Design review of a minibinder against Scm-like with four MBT domains protein 2

The starting design was a 66-residue, three-helix minibinder that sat against a largely helical face of its target, Scm-like with four MBT domains protein 2 from Percomorphaceae. Every structure and binding outcome described here was computed, not measured.

Target sequence: MSLFVLLSGGEEEEEEEEEEEEEEEEEDNIYLRKAIKEKHSDWTEFLVQDLTGARTAPANLLEGPLRGKNTVDLILEDSVLELRDLWDPSLYWPVRVLQNVGGRLRLRYAGLTDDHRARDTWLFYLDVRLRPLGWALENRLALEPPTVLRALNSAPYWQEALEEARLHGQKSPLPLEVFKDHEDLPHHSFRLGMKLEMVSPWEQMQICPVTVSQVYNEIYFLVTLDDLSADAAPRSVACHAHSPGILPVQWSMKNGVGLQRPRGLAGHDFDWADYLKQGGSEAAPDACFPDTEEVLLSFDSAWFQSSAANSQH

Starting binder sequence: MTFLDRVLNFVEKEFADDEFLQILVADFRSKAGVVKARGGIYTQKEFDDLQSIMMRISSEVIKREQ

In silico complex, binder last:
């Protein structure tokens, strides 16, 4: 009696668990089909969450006169910020907030209009490129529009756009509490000529060898794609110690990911040791890179690096 | 796993034999992966392009189930 009941009961429990799992999957599929029909014309909410999903606003509440408000609620539409250039970290230009979705901001460069809406940039409000109005002048940095924008209008036009943005932002200044959780970038230890791996900002789904081609200061450096071909044109991007997608040499091999060979490299299999020896160069040591645990927590969904909009022109 | 990712996984699984839908999903994942690898920084054009792909994916799913 008990043995037959136990054996029979065991098989019935396993069959019931399989049926429950199949019913949950079928119910989930019905839900997803319904959602597809409902969302077919506007995926905005879910796109914003998917594209920025690893980064969330810190769960913090303000104190003093702003008690009980979340930091992101202070960022109103039409607020003015300064945005650092992607290529030259000494250059800033004003941007206006057009939308704020949970701290994810749609930004427009001062001087652009709705005709240029395709050039609007979405950034998380804690992005280290975002600074309060007046940052560039306070830090003896320049205010110049990105190079690609300068060609769209005359220098007097941009000067007027700058002044209008400053006056507008001064009338409704963004509270400095917005920046209280803004990261102060650490000093880097990269040196000219060091080599590393990078998630390519130029070609989709590629990890490539790059070289430190310029050290701007203790915060910023420039990397250039390794290209040995006779017709190489430099492709470069500005980085800091916490830039997403900078990786030590051998990272791709250790993680089972393909590494793109430099163009024009002679021979067969790529090998870092031979490559470094041939060029008389050194790899960036592991101490140059952030702790892996911090990187994974910050960029859990951001393993695929790509070119920024400005680097695509 | 985001809701959008659940939707894309569903389409990949339920329409595994549909080459066009698989191409559309792969195109979306490739382009979204580019944005995600940059830390979730994107232009409005990149956002609009991804929106258009998702709208096309959903439209094609609806057609196949009619």
């Amino acid at each position: 009696m008990s043995l037959f009941v136990l054996l029979s009961g065991g098989e019935e429990e396993e069959e019931e668990e399989e049926e429950e799992e199949e019913e949950e999957e079928e119910e989930d599929n019905i839900y997803l089909r319904k959602a597809i029909k409902e969302k077919h014309s506007d995926w905005t909410e879910f796109l914003v969450q998917d594209l920025t999903g690893a980064r969330t606003a810190p769960a913090n509440l303000l104190e003093g006169p702003l008690r009980g408000k979340n930091t992101v609620d202070l960022i109103l539409e039409d607020s003015v910020l300064e945005l650092r250039d992607l290529w030259d970290p000494s250059l800033y230009w004003p941007v206006r907030v057009l939308q704020n979705v949970g701290g994810r901001l749609r930004l427009r460069y001062a001087g652009l209009t709705d005709d240029h809406r395709a050039r609007d940039t979405w950034l998380f409000y804690l992005d280290v490129r975002l600074r309060p109005l007046g940052w560039a002048l306070e830090n003896r940095l320049a205010l110049e529009p990105p190079t690609v924008l300068r060609a769209l209008n005359s220098a007097p036009y941009w000067q007027e756009a700058l002044e209008e943005a400053r006056l507008h932002g001064q009338k409704s200044p963004l509270p400095l509490e917005v920046f209280k959780d803004h990261e102060d970038l650490p000093h880097h230890s990269f040196r000219l000529g060091m080599k590393l791996e990078m998630v390519s900002p130029w070609e989709q789904m590629q990890i490539c060898p790059v070289t430190v081609s310029q050290v701007y200061n203790e915060i910023y450096f420039l990397v250039t794609l390794d290209d040995l071909s006779a017709d190489a044109a430099p492709r470069s991007v500005a980085c800091h110690a916490h830039s997403p997608g900078i990786l030590p040499v051998q990272w791709s091999m250790k993680n089972g990911v393909g590494l793109q060979r430099p163009r024009g490299l002679a021979g067969h299999d790529f090998d870092w040791a031979d490559y470094l020896k041939q060029g008389g160069s050194e790899a960036a040591p592991d101490a140059c890179f952030p702790d892996t645990e911090e990187v994974l927590l910050s960029f859990d969904s951001a393993w695929f690096q790509s070119s920024a909009a400005n680097s695509q022109h | 796993m985001t809701f959008l990712d659940r939707v894309l996984n569903f389409v990949e699984k339920e329409f595994a034999d549909d080459e066009f839908l698989q191409i559309l999903v792969a195109d979306f994942r490739s382009k979204a992966g580019v944005v995600k690898a940059r830390g979730g920084i994107y232009t409005q054009k990149e956002f609009d392009d991804l929106q258009s792909i998702m709208m096309r994916i959903s439209s094609e799913v609806i057609k196949r189930e009619q």

Binder helix 1 laid F3, L4, V7 and F10 along a hydrophobic strip that included target L32, I36, W43, F46 and L47. Helix 3 ran along the same region, while helix 2 reached target D50, L51 and Q204. Binder Y42 and Q44 made backbone hydrogen bonds with target W122 and D120, respectively. All mutations below were in the binder.

The first mutant was D5→K + V34→W. D5 in helix 1 had grazed target D50, and V34 in helix 2 had rested on target Q204. The pair was predicted to leave binding about unchanged and was not kept. W34 reached target V199, M205, Q206 and I207, while K5 stayed at the fringe of D50. Neither the larger contact nor the complementary charge brought an evident benefit.

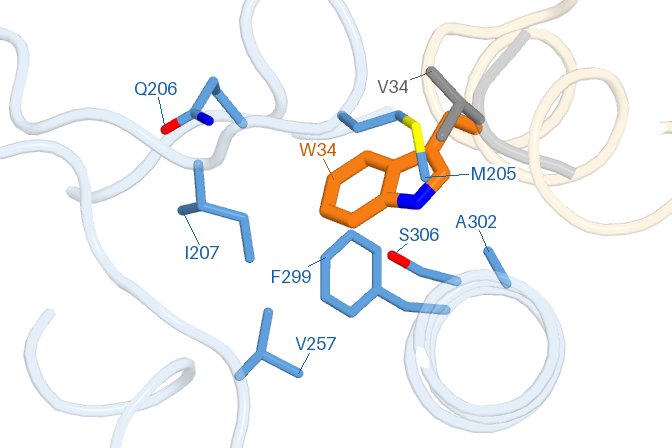
V34→W near target M205, Q206 and I207, with the old binder laid onto the new pose, the old side chain gray, the new one orange and target residues blue. Only one of the repeated predictions is pictured each time, with dashes for its possible hydrogen bonds; the description keeps to bonds found in a majority of the models.

F3→L + K45→R changed a helix 1 ring lying against target Y31, L32, A35 and F46, and a helix 3 lysine that brushed target A118. This mutant roughly matched the starting design in predicted binding and was set aside. L3 held only target Y31 and F46, and R45 settled against A118. A smaller hydrophobic residue seemed adequate at position 3.

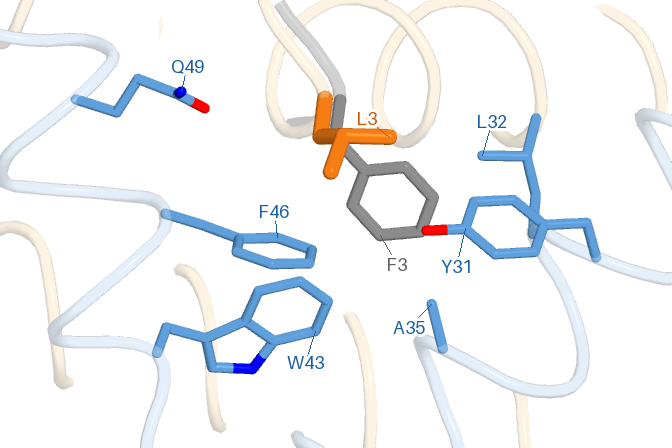
F3→L among target Y31, L32, A35 and F46.

In A32→V + M55→K, the helix 2 alanine had scarcely reached target L51, and the helix 3 methionine had leaned on target S41. Applied to the starting design, the pair was neutral for computed binding and was dropped. V32 met target L51 and K55 hydrogen-bonded to the S41 backbone, but binder Q44 lost its hydrogen bond to target R106. Gains and losses may have cancelled.

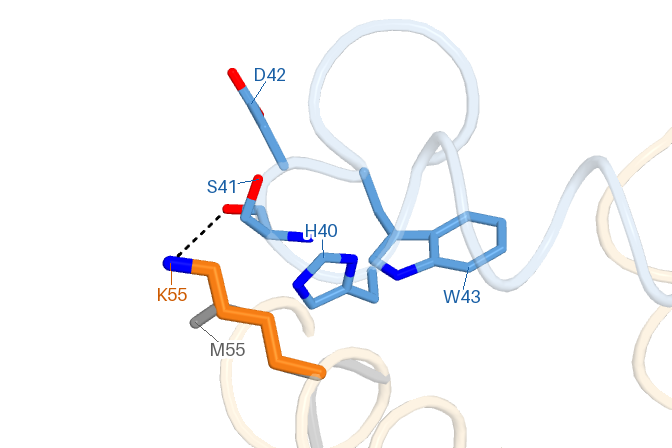
M55→K beside target H40, S41, D42 and W43, with the old binder laid onto the new pose.

V7→I + F28→N altered a valine touching target I36 and W43 and a helix 2 ring touching target L47. The model suggested that affinity stayed about where it was, so the starting design remained. I7 added target L32, whereas N28 had no stable target contact. Either the ring mattered little or the isoleucine made up for it.

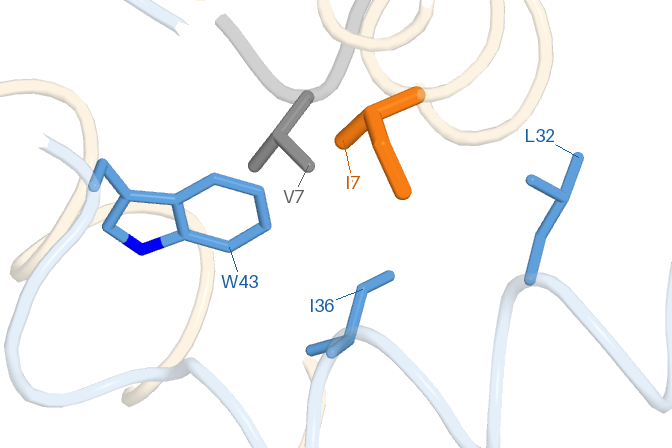
V7→I against target L32, I36 and W43.

K45→L + S58→T fell within helix 3. K45 had skimmed target A118, while S58 had nestled against target H40 and W43, hydrogen-bonding to the H40 backbone and to W43. The pair was predicted to weaken binding and was discarded. T58 lost those bonds and touched target I36 instead, and L45 only grazed target Q204. The branched threonine may have fitted the serine's niche poorly, although its effect was not isolated.

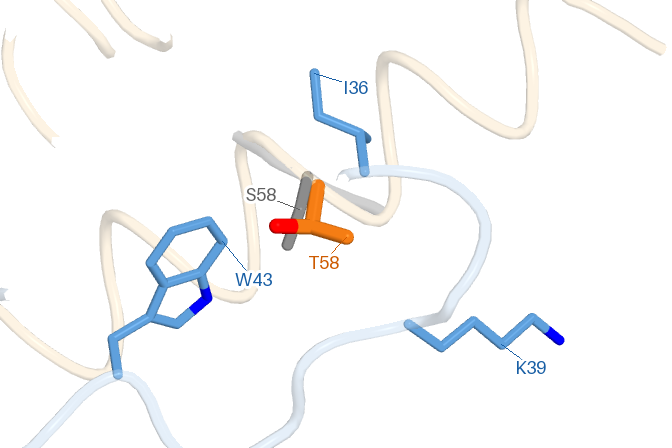
S58→T near target I36, K39 and W43, with the old binder laid onto the new pose.

Next came A37→F + M55→E, at a helix 2 alanine just reaching target V199 and the methionine on target S41. This mutant underperformed the starting design in predicted binding and was not kept. E55 still touched S41, but F37 found no steady partner. The pose shifted, separating binder L4 from target W43. The ring may have been too bulky for its site, though the new charge could also have contributed.

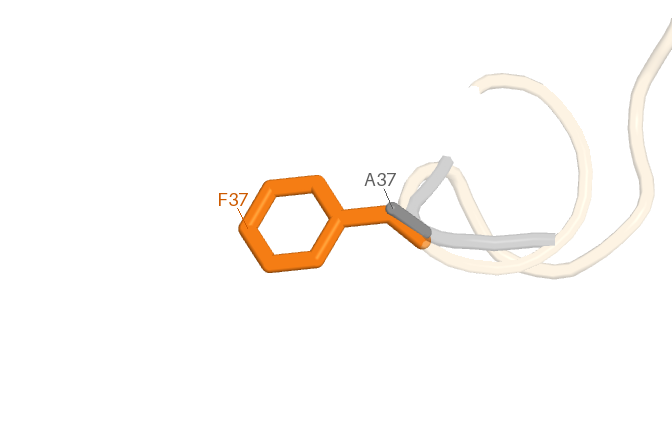
A37→F, with the old binder laid onto the new pose and no target residue close enough to draw.

R38→G + M54→I replaced a helix 2 arginine in faint contact with target P244 and F304, and a helix 3 methionine on target W43. Together they favored binding in the prediction, and the mutant became the best design so far. I54 kept the W43 contact, and G38 lay lightly by target V199, P244 and G245. Binder V34 gained target Q206 and I207, and binder D48 formed a salt bridge with target R117. Removing the long arginine plausibly let helix 2 seat more closely.

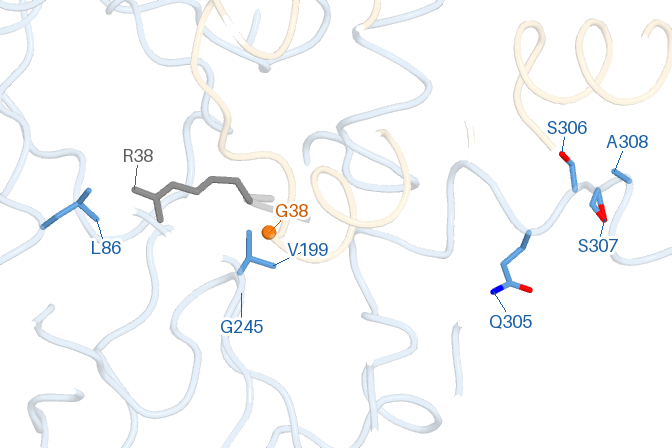
R38→G near target V199, G245 and S306.

On that background, F10→H + Q51→M changed a ring covering target N29, L32, R33 and I36, and a helix 3 glutamine hydrogen-bonded to target T44 and the W43 backbone. Modelled affinity was higher than before, and both mutations were carried forward. H10 hydrogen-bonded to target N29 but gave up R33 and I36. M51 lay across target W43, T44 and L47, a mostly nonpolar patch that probably suited a flexible hydrophobic chain better than an amide.

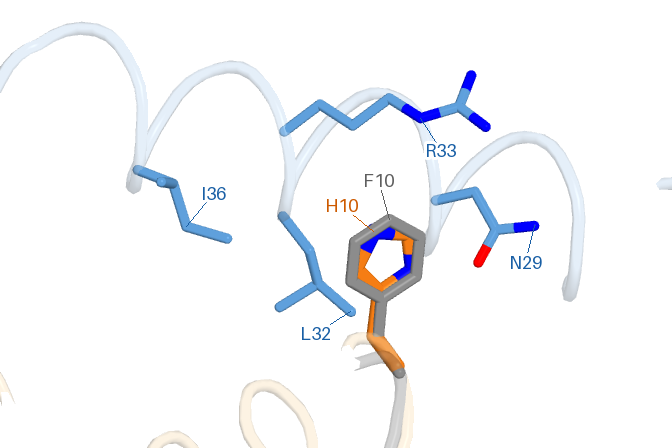
F10→H beside target N29, L32, R33 and I36.

V7→I + D48→E enlarged both the valine on target I36 and W43 and the helix 3 aspartate paired with target R117. Binding was predicted to remain much the same, and neither was adopted. I7 again added target L32, and E48 preserved the salt bridge. Both sites appeared to accept an extra carbon without profiting from it.

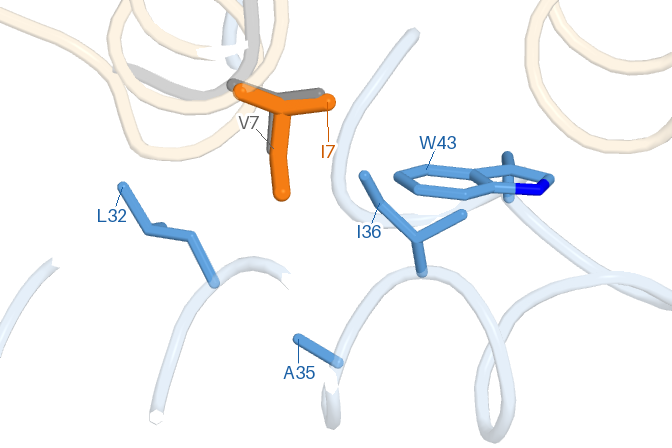
V7→I among target L32, A35, I36 and W43.

T2→D + F3→R acted at the binder's N terminus. T2 had touched target Q49 and hydrogen-bonded to D50, and F3 had covered target Y31, L32, A35 and F46. The mutant fell far below the best design so far in predicted binding and was rejected. Its placement was too uncertain for new contacts to be read. An acid beside target D50 and a charge in a hydrophobic patch were both plausible causes.

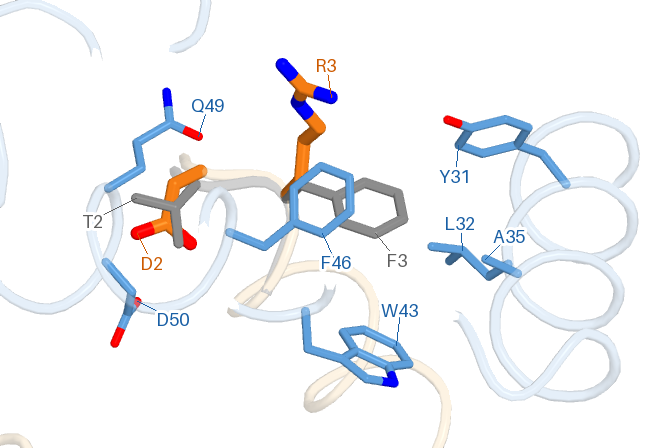
T2→D + F3→R near target Y31, F46 and D50, with the mutant laid onto the earlier design's pose.

In I41→F + M51→L, the loop isoleucine had rested on target P244, and the methionine on target W43, T44 and L47. Applied to the best design so far, the pair disfavored computed binding and was dropped. F41 added target L123 and D127, but L51 lost target T44, and the bridge from binder D48 to target R117 disappeared. The ring may have displaced nearby helix 3, or leucine may have lacked methionine's reach.

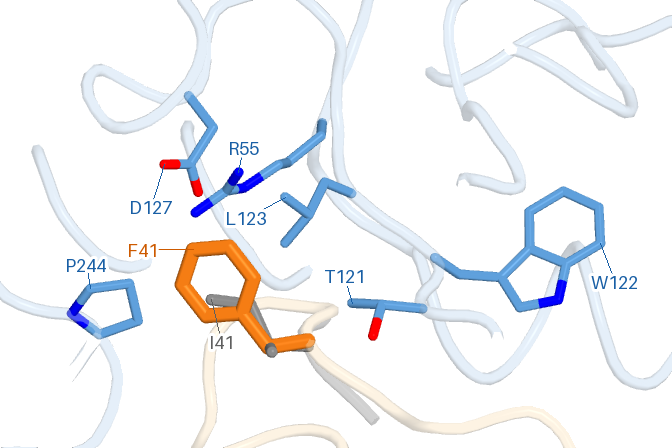
I41→F near target L123, D127 and P244.

V34→I + G40→L changed the valine against target V199, M205, Q206 and I207, and a loop glycine skirting target L51, T52, W122 and L123. The model suggested lower affinity, so neither was kept. I34 traded target V199 for V257, L40 met target T52 and F124, and binder E46 lost a hydrogen bond to the target M205 backbone. The loop may have needed glycine's flexibility, but the contacts did not settle the cause.

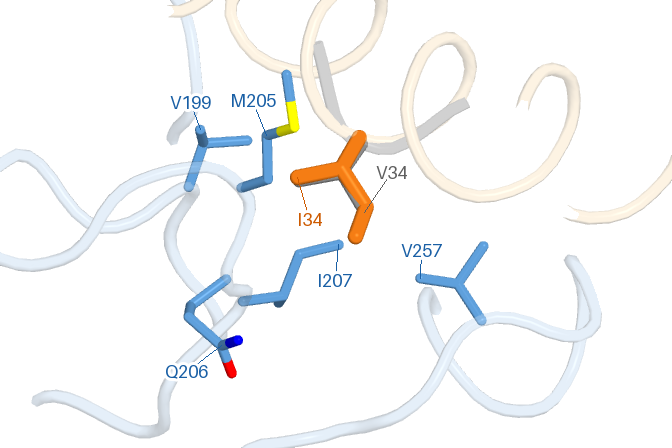
V34→I among target V199, M205, I207 and V257.

K45→D + D48→E returned to helix 3. K45 had touched target A118 and Q204, with a backbone hydrogen bond to A118, and D48 had paired with target R117. Predicted binding was about unchanged, and the mutant was set aside. The backbone bond and salt bridge survived, while D45 gained a hydrogen bond to target Q204 and binder D49 lost one. Charge at position 45 seemed to matter little.

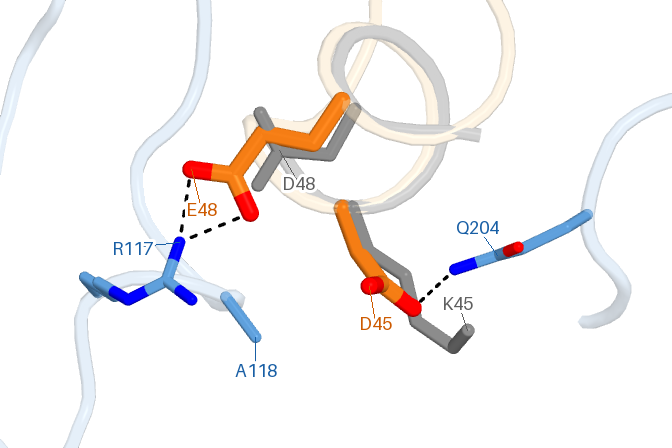
K45→D + D48→E beside target R117, A118 and Q204.

R6→W + H10→F replaced a helix 1 arginine salt-bridged to target D28 and the histidine on target N29 and L32. This mutant outperformed the best design so far in predicted binding and took its place. W6 spread over target D28, Y31 and L32, and the restored F10 regained target R33 and I36. Broader aromatic coverage probably outweighed the lost polar bonds. The result also hinted that M51, more than H10, lay behind their earlier joint gain.

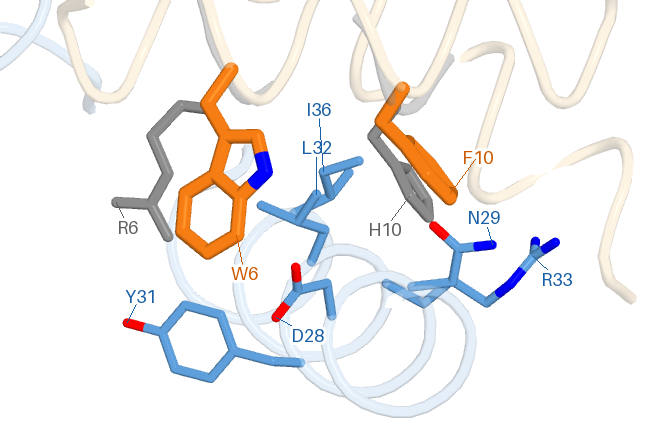
R6→W + H10→F along target D28, Y31, L32 and I36.

W6→R + Q44→K altered the tryptophan on target D28, Y31 and L32, and a helix 3 glutamine that touched target R106, R117 and A118 and hydrogen-bonded to D120 and W122. The pair strongly disfavored modelled binding and was rejected. R6 recovered its salt bridge, but K44 touched only target S311, and binder Y42 lost its backbone bond to target W122. Since earlier designs had tolerated R6, the likelier culprit was a lysine placed beside the target's arginines.

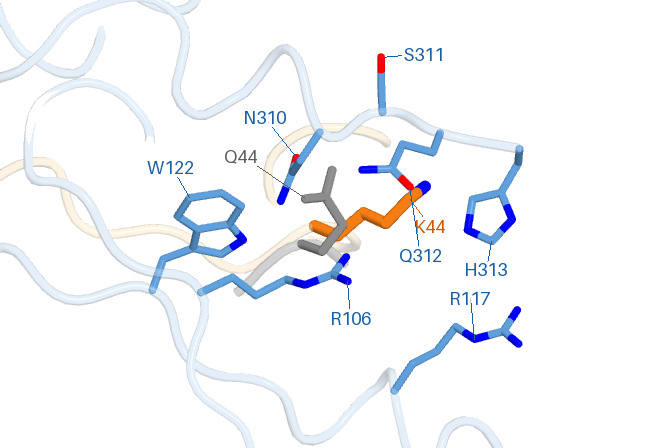
Q44→K near target R106, R117, W122 and S311.

F28→L + G38→R changed the helix 2 ring on target L47 and the glycine lying lightly by target V199, P244 and G245. The model put affinity far lower than before, and the mutant was discarded. L28 made no lasting target contact, R38 pressed against target V199 and P244, and binder V34 lost target Q206. Losing F28 had been tolerated once, and removing R38 had accompanied a gain, so crowding by arginine was the more likely explanation.

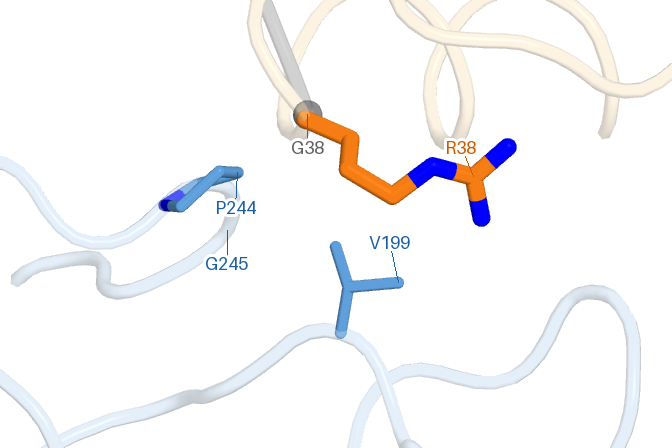
G38→R beside target V199, P244 and G245.

The best design overall carried R6→W + R38→G + Q51→M + M54→I. It had a confidently modelled interface and was predicted to bind far better than the start.

Final binder sequence: MTFLDWVLNFVEKEFADDEFLQILVADFRSKAGVVKAGGGIYTQKEFDDLMSIIMRISSEVIKREQ

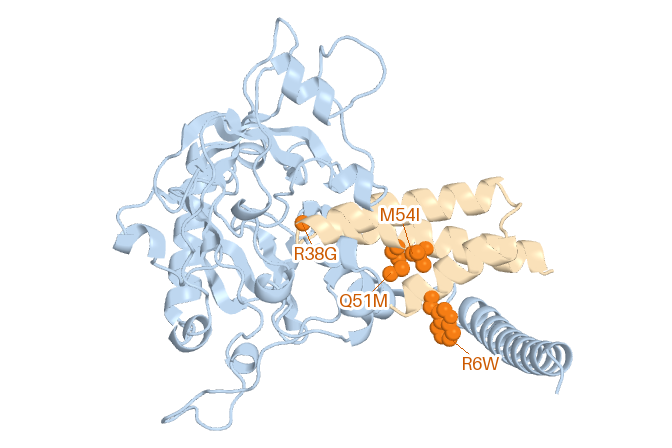
The whole final complex, with the target pale blue, the binder pale orange and side chains that differ from the start as orange spheres.

The predictions favored broad hydrophobic coverage of the target's helical face, from Y31 and L32 through W43 to L47. Binder W6 and F10 supplied aromatic rings, M51 supplied flexible reach, and nonpolar residues at 3, 4, 7, 47, 50 and 54 filled out the surface. Near target V199 and G245, they favored small binder residues, A37 and G38. The preferred polar anchors were the binder Y42 backbone against target W122, binder Q44 at target D120 and W122, an acid at binder 48 facing target R117, and serine at binder 58 beside target W43.

Because mutations came in pairs, preferences at single positions remained inferences. With that limit, the predictions argued against charging binder positions 2 and 3 together, placing lysine at 44, adding bulk at 37, 38, 40 or 41, and substituting leucine at 51 or threonine at 58.